# Designing an antibody Fv against an EthD family reductase

The target is an EthD family reductase from unclassified Halobacteriales.

Target sequence: MIKAVFHLDRKEGTDQSEFERYWQEDHAPIASEGVPGLLKYTISFPADVESAPFDGMAQLYFEDEAAAEEGLASEAMEEAVADVPNFADPDSVVDVVVEEHVQVDRT

Starting VH and VL, each numbered sequentially along its chain: VH: QVQLVQSGAEVKKPGASVKVSCKASGYTFTSYFISWVRQAPGQGLEWMGWINPKSGRTNYAQKLQGRVTMTTDTSTSTAYMELRSLRSDDTAVYYCARFHQFKATGLDLWGRGTLVTVSS VL: DIQMTQSPSSVSASVGDRVTITCRASQGVGNFLAWYQQKPGKAPKLLIYAIDWLKSGVPSRFSGSGSGTDFTLTISSLQPEDFATYYCQQFRPRSQTFGGGTKVEIK

This is the structural model for those sequences.
Amino acid sequence: MIKAVFHLDRKEGTDQSEFERYWQEDHAPIASEGVPGLLKYTISFPADVESAPFDGMAQLYFEDEAAAEEGLASEAMEEAVADVPNFADPDSVVDVVVEEHVQVDRT
Amino acid sequence: QVQLVQSGAEVKKPGASVKVSCKASGYTFTSYFISWVRQAPGQGLEWMGWINPKSGRTNYAQKLQGRVTMTTDTSTSTAYMELRSLRSDDTAVYYCARFHQFKATGLDLWGRGTLVTVSS
Amino acid sequence: DIQMTQSPSSVSASVGDRVTITCRASQGVGNFLAWYQQKPGKAPKLLIYAIDWLKSGVPSRFSGSGSGTDFTLTISSLQPEDFATYYCQQFRPRSQTFGGGTKVEIK
């Protein structure tokens, strides 16, 4: 399982609750509805944002590296990237593609 | 320092090819795409294309399709742009610049440029 | 390709003047809009990305605005070091295109 992991900071002057609302309600549907090969999409927020190195994190799941490359290059992903400046600092984006190795799953 | 260092000026004859290099330092080379932009004397900026160093995927300006090849060597953090079948109107300064697929920050770092002169 | 029409092609102004440069796209570019400054013999330098986000280290007298297809760069109080040529750029991944440039000359 391949994941694209993103973390980013809210737009200056935006409180954390509006940042979280916009991401979940207005931003996330762009990718969740349109990115090809996307298997799972999670958004995580720090339990204590004041001490965290970022304000929010996304994880996009793909079957393999080829699926991730295709999904991340898609028009839907382009539109998701274009929406980031509306609620977050575009320069704060950190991304990495990782290979996930599950150690336990009791869900 | 975070920089893009380009190869030196070149003089070519019509019909020849040129290959310009762009070496990245101070950042993770595969995290950013490399765009190539040229500027003829006294003219504006013209986008030539970009390459994703991680995948090798490219996208070229339509006007240059068939004449341009962009490559990278990740072991040396170097991007290359080759322009073939040179004409006098290819005389320009050729820039490399980086952009990030996911940041929407534009071309935030530029090389100093490489002058290519095409004359008989 | 998306054509970028920039105006004016040149402007002559005094230190302290407000300077406004406009850029029109042939179709919508979302937030994929940047402004660059280029001084003679130098590479372009990014000033503003995502329409109105100021690049770190750029003086606050520079600002961007606009949406859709119509965009503006404003220099609120022109300084001697601001004489240069300014370019807009759309940078959607399909293609990246520049405006024709605006040369700002200080009287």

All structures and binding changes described here are computed predictions, and none has been checked by measurement.

## Where CDR-H3 and VL meet the target

What happens with F to Q at VH position 102, together with F to H at position 32 and R to K at position 92 in VL?

Computed binding drops sharply, and the starting design remains the parent sequence. In that design, VH F102 in CDR-H3 nestles among target F6, L72, M77, V81 and D95. VL F32 rests against target E78, V81 and A82, while VL R92 forms a salt bridge with target E78. The variant cannot be placed reliably on the target, so its contacts are unknown. Putting polar side chains against largely nonpolar surfaces may be costly, but the substitutions cannot be judged separately.

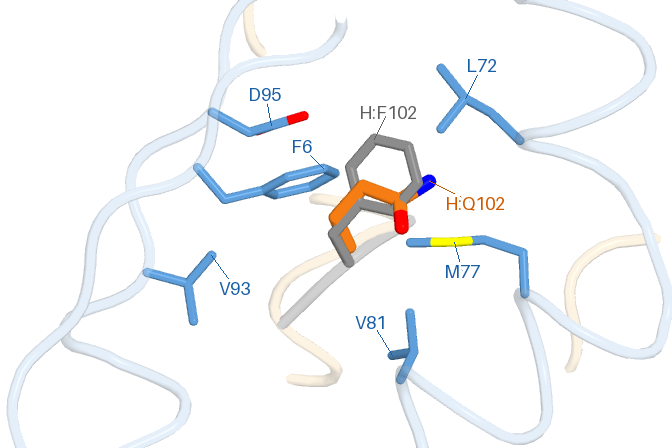
F to Q at VH position 102, with the old side chain in gray, the new one in orange, and target residues including F6, L72 and M77 in blue. Only one of the repeated predictions is pictured each time, with dashes for its possible hydrogen bonds; the description keeps to bonds found in a majority of the models.

How does VL respond to W to Y at position 53, F to Y at position 91 and P to R at position 93?

The variant is predicted to bind more tightly and becomes the parent sequence. In CDR-L2, W53 lies across target K11, P85, A88, D89 and P90. Y53 still touches both prolines and adds hydrogen bonds to the backbone of target P85 and A88. In CDR-L3, R93 keeps the proline's contact with target E78, hydrogen-bonds to it through the backbone, and also bonds to the backbone of target L72 and A73. VL position 91 makes no consistent contact with either side chain. The added hydrogen bonds plausibly help, though this trial cannot divide the credit.

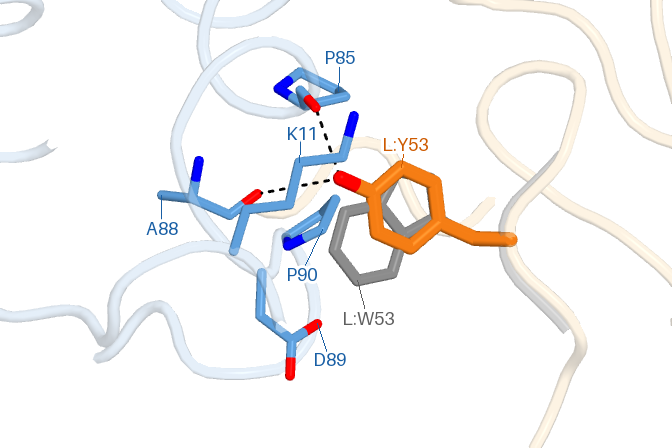
W to Y at VL position 53, beside target K11, P85, A88, D89 and P90.

What comes of combining S to P at position 55 and A to V at position 104 in VH with Y to N at position 49 and R to E at position 92 in VL?

This is a much poorer predicted binder, so the parent sequence stays. VH V104 fills more space against target V81, P85 and P90 than alanine does, but other contacts fade. VH P55 only grazes target A73, where serine touches target E69. VL N49 trades tyrosine's contact with target P90 for a faint one with D91. VL E92 loses arginine's salt bridges to target E78 and E79, and its negative charge is probably unwelcome there. VH R57, Q101 and T105 also lose contacts.

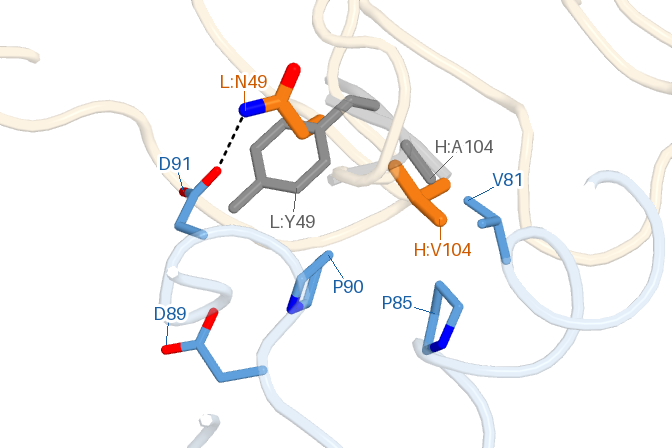
A to V at VH position 104 and Y to N at VL position 49, near target V81, P85, P90 and D91.

What about S to D at position 55 and F to Y at position 102 in VH, plus Y to L at position 53 and R to K at position 93 in VL?

Predicted binding is far weaker, and the substitutions are dropped. The Fv shifts on the target. VH Y102 hydrogen-bonds to target D95 but leaves F6, L72 and M77 for V81, V84, P90 and V93, perhaps because its hydroxyl suits the original site poorly. VH D55 and VL L53 lose touch with the target, and VL K93 holds only target E78. VH K54 gains a salt bridge to target D95, while VH R57, H100 and Q101 lose their polar contacts. No single cause can be picked out.

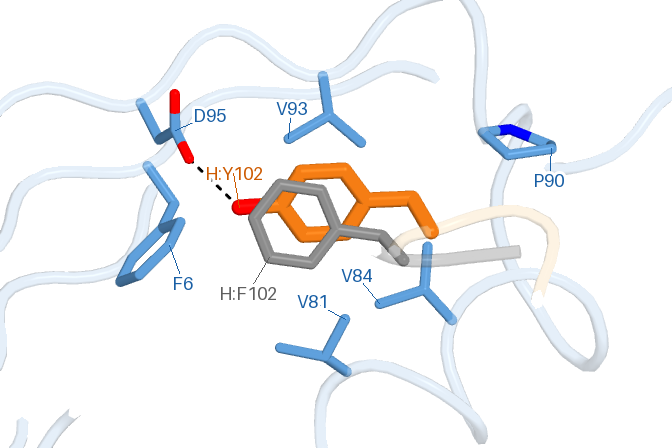
F to Y at VH position 102, with the old binder laid onto the new pose, among target F6, V81, V84, P90, V93 and D95.

## Along CDR-H3

What is the effect of K to T at VH position 103?

Computed binding goes down, and lysine stays. Both side chains touch target V93, but the variant loses the hydrogen bond from VH Q101 to the backbone of target L72. A short, branched threonine may alter how the loop sits, and it removes a positive charge near an acidic part of the target.

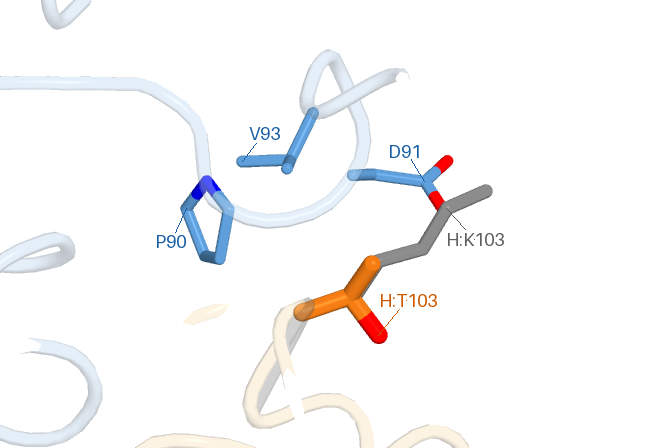
K to T at VH position 103, near target P90, D91 and V93.

How does the design fare with L to F at VH position 107?

It is a better predicted binder and becomes the parent sequence. Neither side chain has a lasting contact with the target, and VL R93 even loses its hydrogen bond to the backbone of target L72. The contacts therefore do not explain the gain. The larger ring might support the base of CDR-H3 from within the Fv.

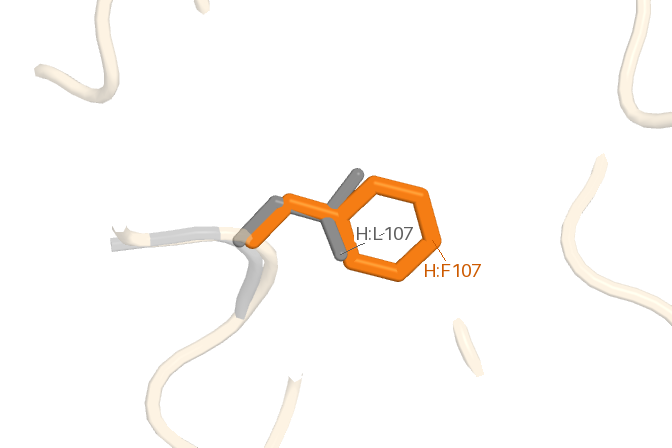
L to F at VH position 107, with no target residue close enough to be drawn.

What follows from K to R at position 103 and T to W at position 105 in VH, along with N to L at VL position 31?

By the model, this variant is far less likely to bind, and it is set aside. In the parent sequence, VH K103 touches target V93, and VH T105 touches target P90 and D91. VL N31, in CDR-L1, lies against target P85 and hydrogen-bonds to N86 and the backbone of A82. Leucine's side chain cannot make such bonds, and tryptophan may be too bulky to replace threonine. These remain guesses, since no dependable binding arrangement emerges.

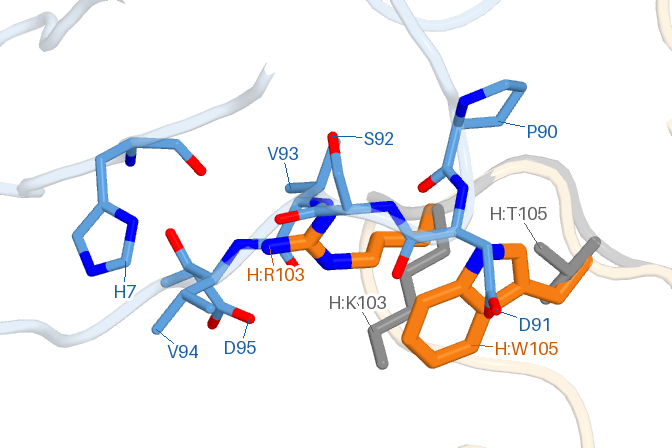
K to R at VH position 103 and T to W at VH position 105, with the variant laid onto the earlier design's pose near target P90, D91, V93 and D95.

## Around the rim of the interface

What does R to K at VH position 57 do alongside F to L at position 32, L to F at position 33 and R to K at position 94 in VL?

Computed binding goes up, and all these substitutions enter the parent sequence. VL L32 keeps contact with target E78 and A82 but no longer reaches V81, and VL position 33 stays off the target. Neither lysine retains its arginine's salt bridge, from VH 57 to target E69 or from VL 94 to target E75. Meanwhile, VH S55 gains a hydrogen bond to target E69, and VL R92 settles against target E78. Those outer salt bridges appear dispensable here, but the contacts do not reveal which substitution helps.

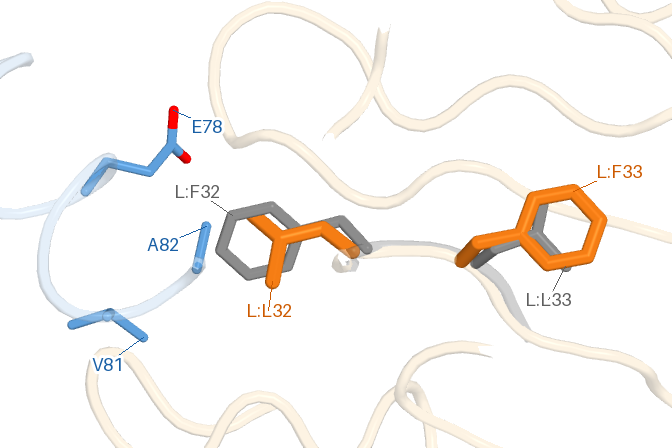
F to L at VL position 32 and L to F at VL position 33, near target E78, V81 and A82.

Does T to D at VH position 28 matter?

Predicted binding is essentially unchanged, so threonine stays. Neither residue at this CDR-H1 position engages the target, which probably explains why the added negative charge is tolerated.

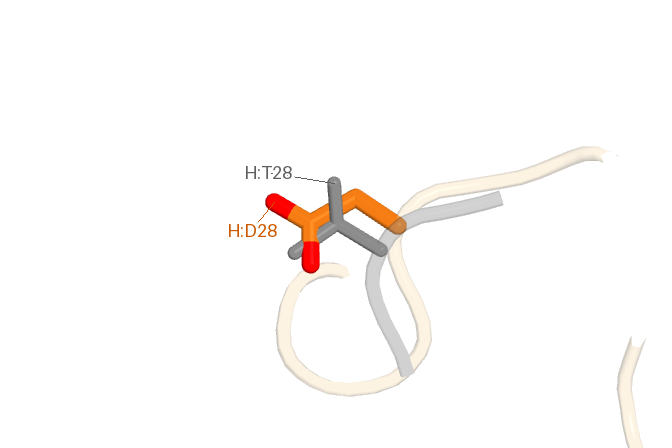
T to D at VH position 28, with no target residue near enough to appear.

What happens with Y to R at VL position 49?

The variant is predicted to bind much more weakly and is not kept. This framework tyrosine lies against target P90. Arginine gives up that contact for a salt bridge with target D91, and VH T105 loses its hold on both target residues. The close fit around P90 seems to be worth more than an extra charge pair.

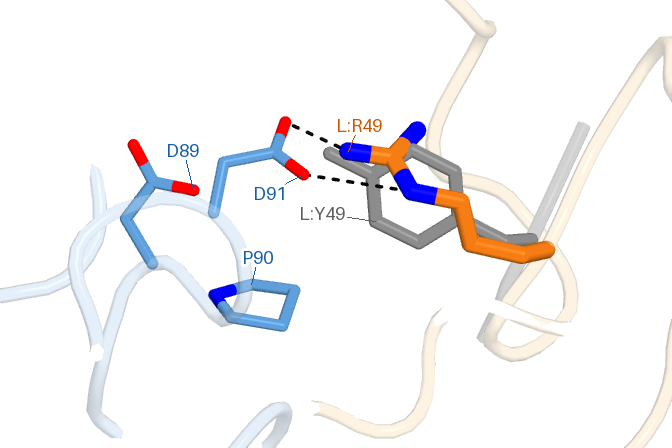
Y to R at VL position 49, beside target D89, P90 and D91.

And R to K at VL position 93, this time alone?

Computed binding holds about level, and arginine remains. Lysine keeps the hydrogen bond to the backbone of target A73, as well as the close contact and backbone hydrogen bond with E78. It loses the salt bridge to target E78, the bond to S74 and the close fit against A73. Either long, basic side chain appears adequate, which suggests that this substitution alone does not account for the earlier loss in combination.

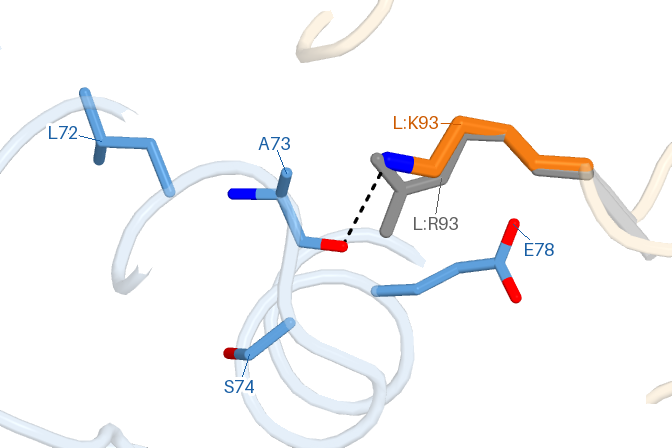
R to K at VL position 93, near target L72, A73, S74 and E78.

## CDR-H3 and its neighbors

How do K to H at position 103 and T to I at position 105 in VH work with Y to L at VL position 49?

Together they make a poorer predicted binder, leaving the parent sequence in place. VH H103 still touches target V93 and adds hydrogen bonds to its backbone and to D95. VH I105 and VL L49 both retain target P90, but I105 loses D91. VL Y53 gains target D89 while losing its contact and hydrogen bond with P85, and VH S55 lets go of target E69. The new bonds apparently fail to offset the other changes.

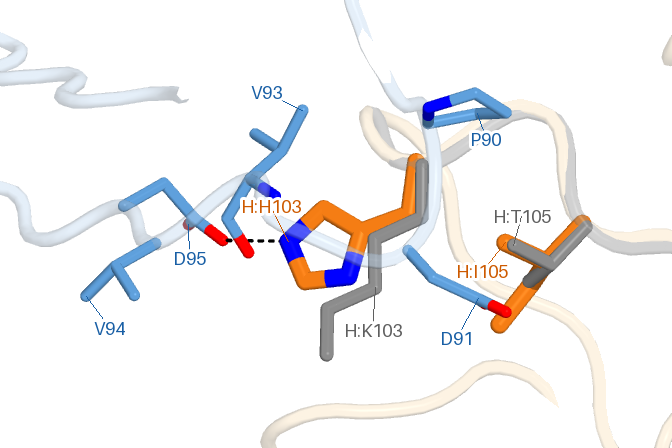
K to H at VH position 103 and T to I at VH position 105, near target P90, D91, V93 and D95.

What is the result of F to W at VH position 102?

Predicted binding weakens, so phenylalanine is retained. Tryptophan keeps the contacts with target F6, L72, M77 and D95 and also reaches V81. However, the hydrogen bonds from VH Q101 to the backbone of target L72 and from VH S55 to target E69 disappear. The larger ring may fit only by displacing other parts of the interface.

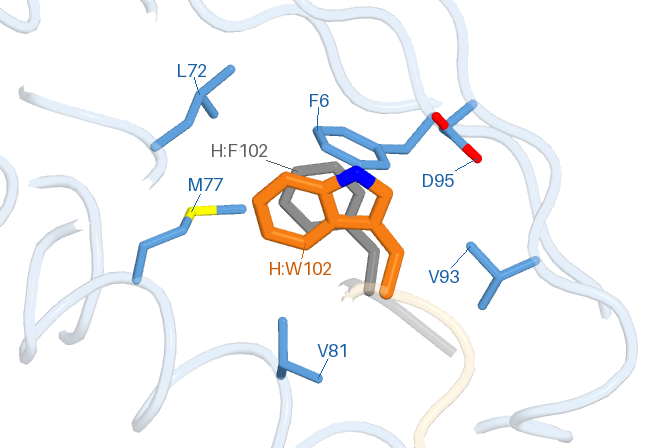
F to W at VH position 102, among target F6, L72, M77, V81 and D95.

## Near target E69, L72 and A73

What does S to A at VH position 55 change?

It makes little difference to computed binding, and serine stays. Alanine lacks the hydroxyl for a hydrogen bond to target E69 and only brushes that residue. This CDR-H2 bond therefore seems to contribute little, and its loss probably does not explain the weaker predictions in earlier trials.

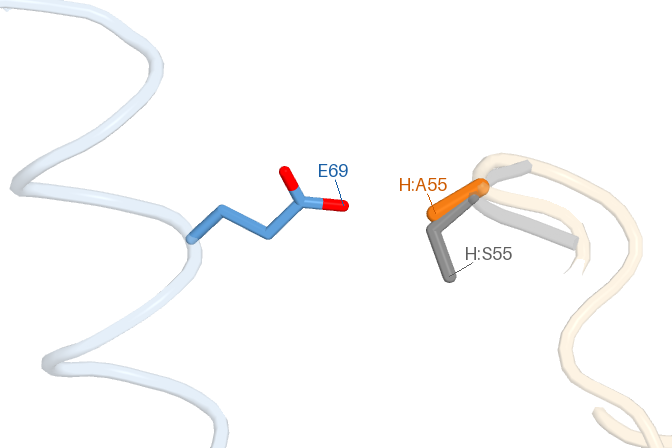
S to A at VH position 55, beside target E69.

What about Q to W at VH position 101?

The variant is about as likely to bind, by the model, and glutamine is kept. Tryptophan preserves the hydrogen bond to the backbone of target L72 and adds contact with A73. VL R93 switches from target A73 to the backbone of L72, and VH S55 loses its bond to target E69. The gains and losses may simply cancel.

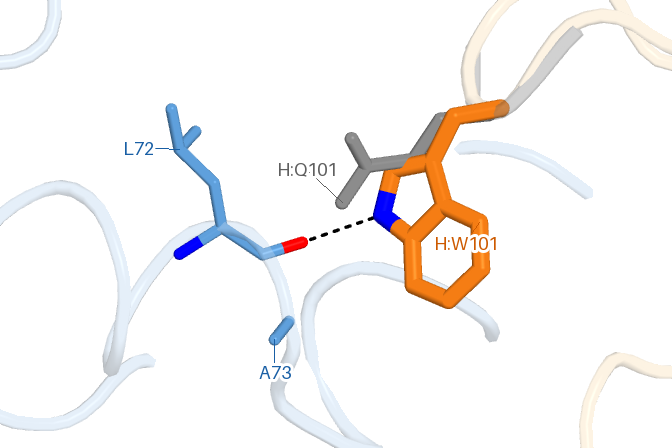
Q to W at VH position 101, next to target L72 and A73.

How does K to N at VH position 57 turn out?

Predicted binding hardly moves, and the parent sequence is unchanged. Lysine has no regular partner on the target, and asparagine only skims target E69. A positive charge seems unnecessary here.

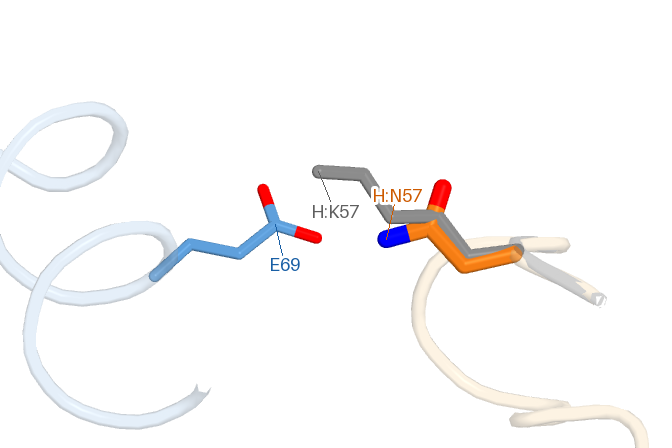
K to N at VH position 57, near target E69.

## What this target wants from a binder

The best design is a far better predicted binder than the start, and its interface is modelled with confidence. In VH it carries R to K at position 57 and L to F at 107. In VL it carries F to L at 32, L to F at 33, W to Y at 53, F to Y at 91, P to R at 93 and R to K at 94.

Its sequence is: VH: QVQLVQSGAEVKKPGASVKVSCKASGYTFTSYFISWVRQAPGQGLEWMGWINPKSGKTNYAQKLQGRVTMTTDTSTSTAYMELRSLRSDDTAVYYCARFHQFKATGFDLWGRGTLVTVSS VL: DIQMTQSPSSVSASVGDRVTITCRASQGVGNLFAWYQQKPGKAPKLLIYAIDYLKSGVPSRFSGSGSGTDFTLTISSLQPEDFATYYCQQYRRKSQTFGGGTKVEIK

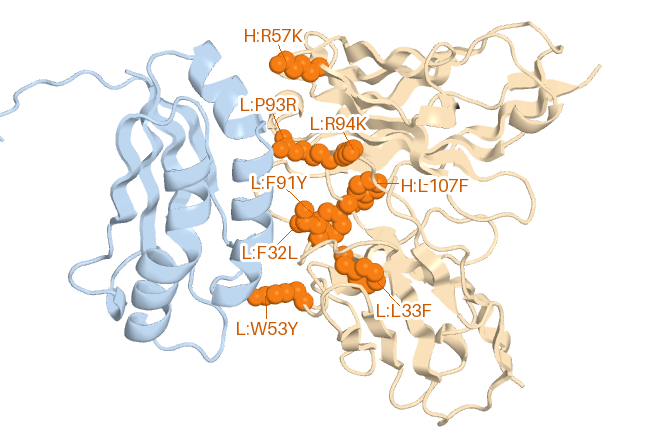
The whole final complex, with the target in pale blue, the binder in pale orange and the side chains that differ from the start as orange spheres.

The predictions favor phenylalanine at VH 102, seated among target F6, L72 and M77. Around it, they favor hydrogen bonds from VH H100 to target D95 and from VH 101 to the backbone of target L72, with glutamine or tryptophan serving at 101. Lysine is the preferred residue tried at VH 103, and phenylalanine beats leucine at VH 107 without touching the target.

Around target P85 and P90, the favored design uses tyrosines at VL 49 and 53, a small threonine at VH 105 and a hydrogen-bonding asparagine at VL 31. Near target E78 and E79, it uses arginine at VL 92, arginine or lysine at VL 93, and a nonpolar residue at VL 32. Many of these preferences rest on combined substitutions and are correspondingly less certain. VH 28, 55 and 57 tolerate the single substitutions tried.

The predictions argue against tryptophan at VH 102, threonine at VH 103 and arginine at VL 49. More tentatively, they disfavor polar groups at VH 102, bulk at VH 105 and negative charge at VL 92. Above all, they disfavor adding a contact at the expense of the fit around target L72 or P90.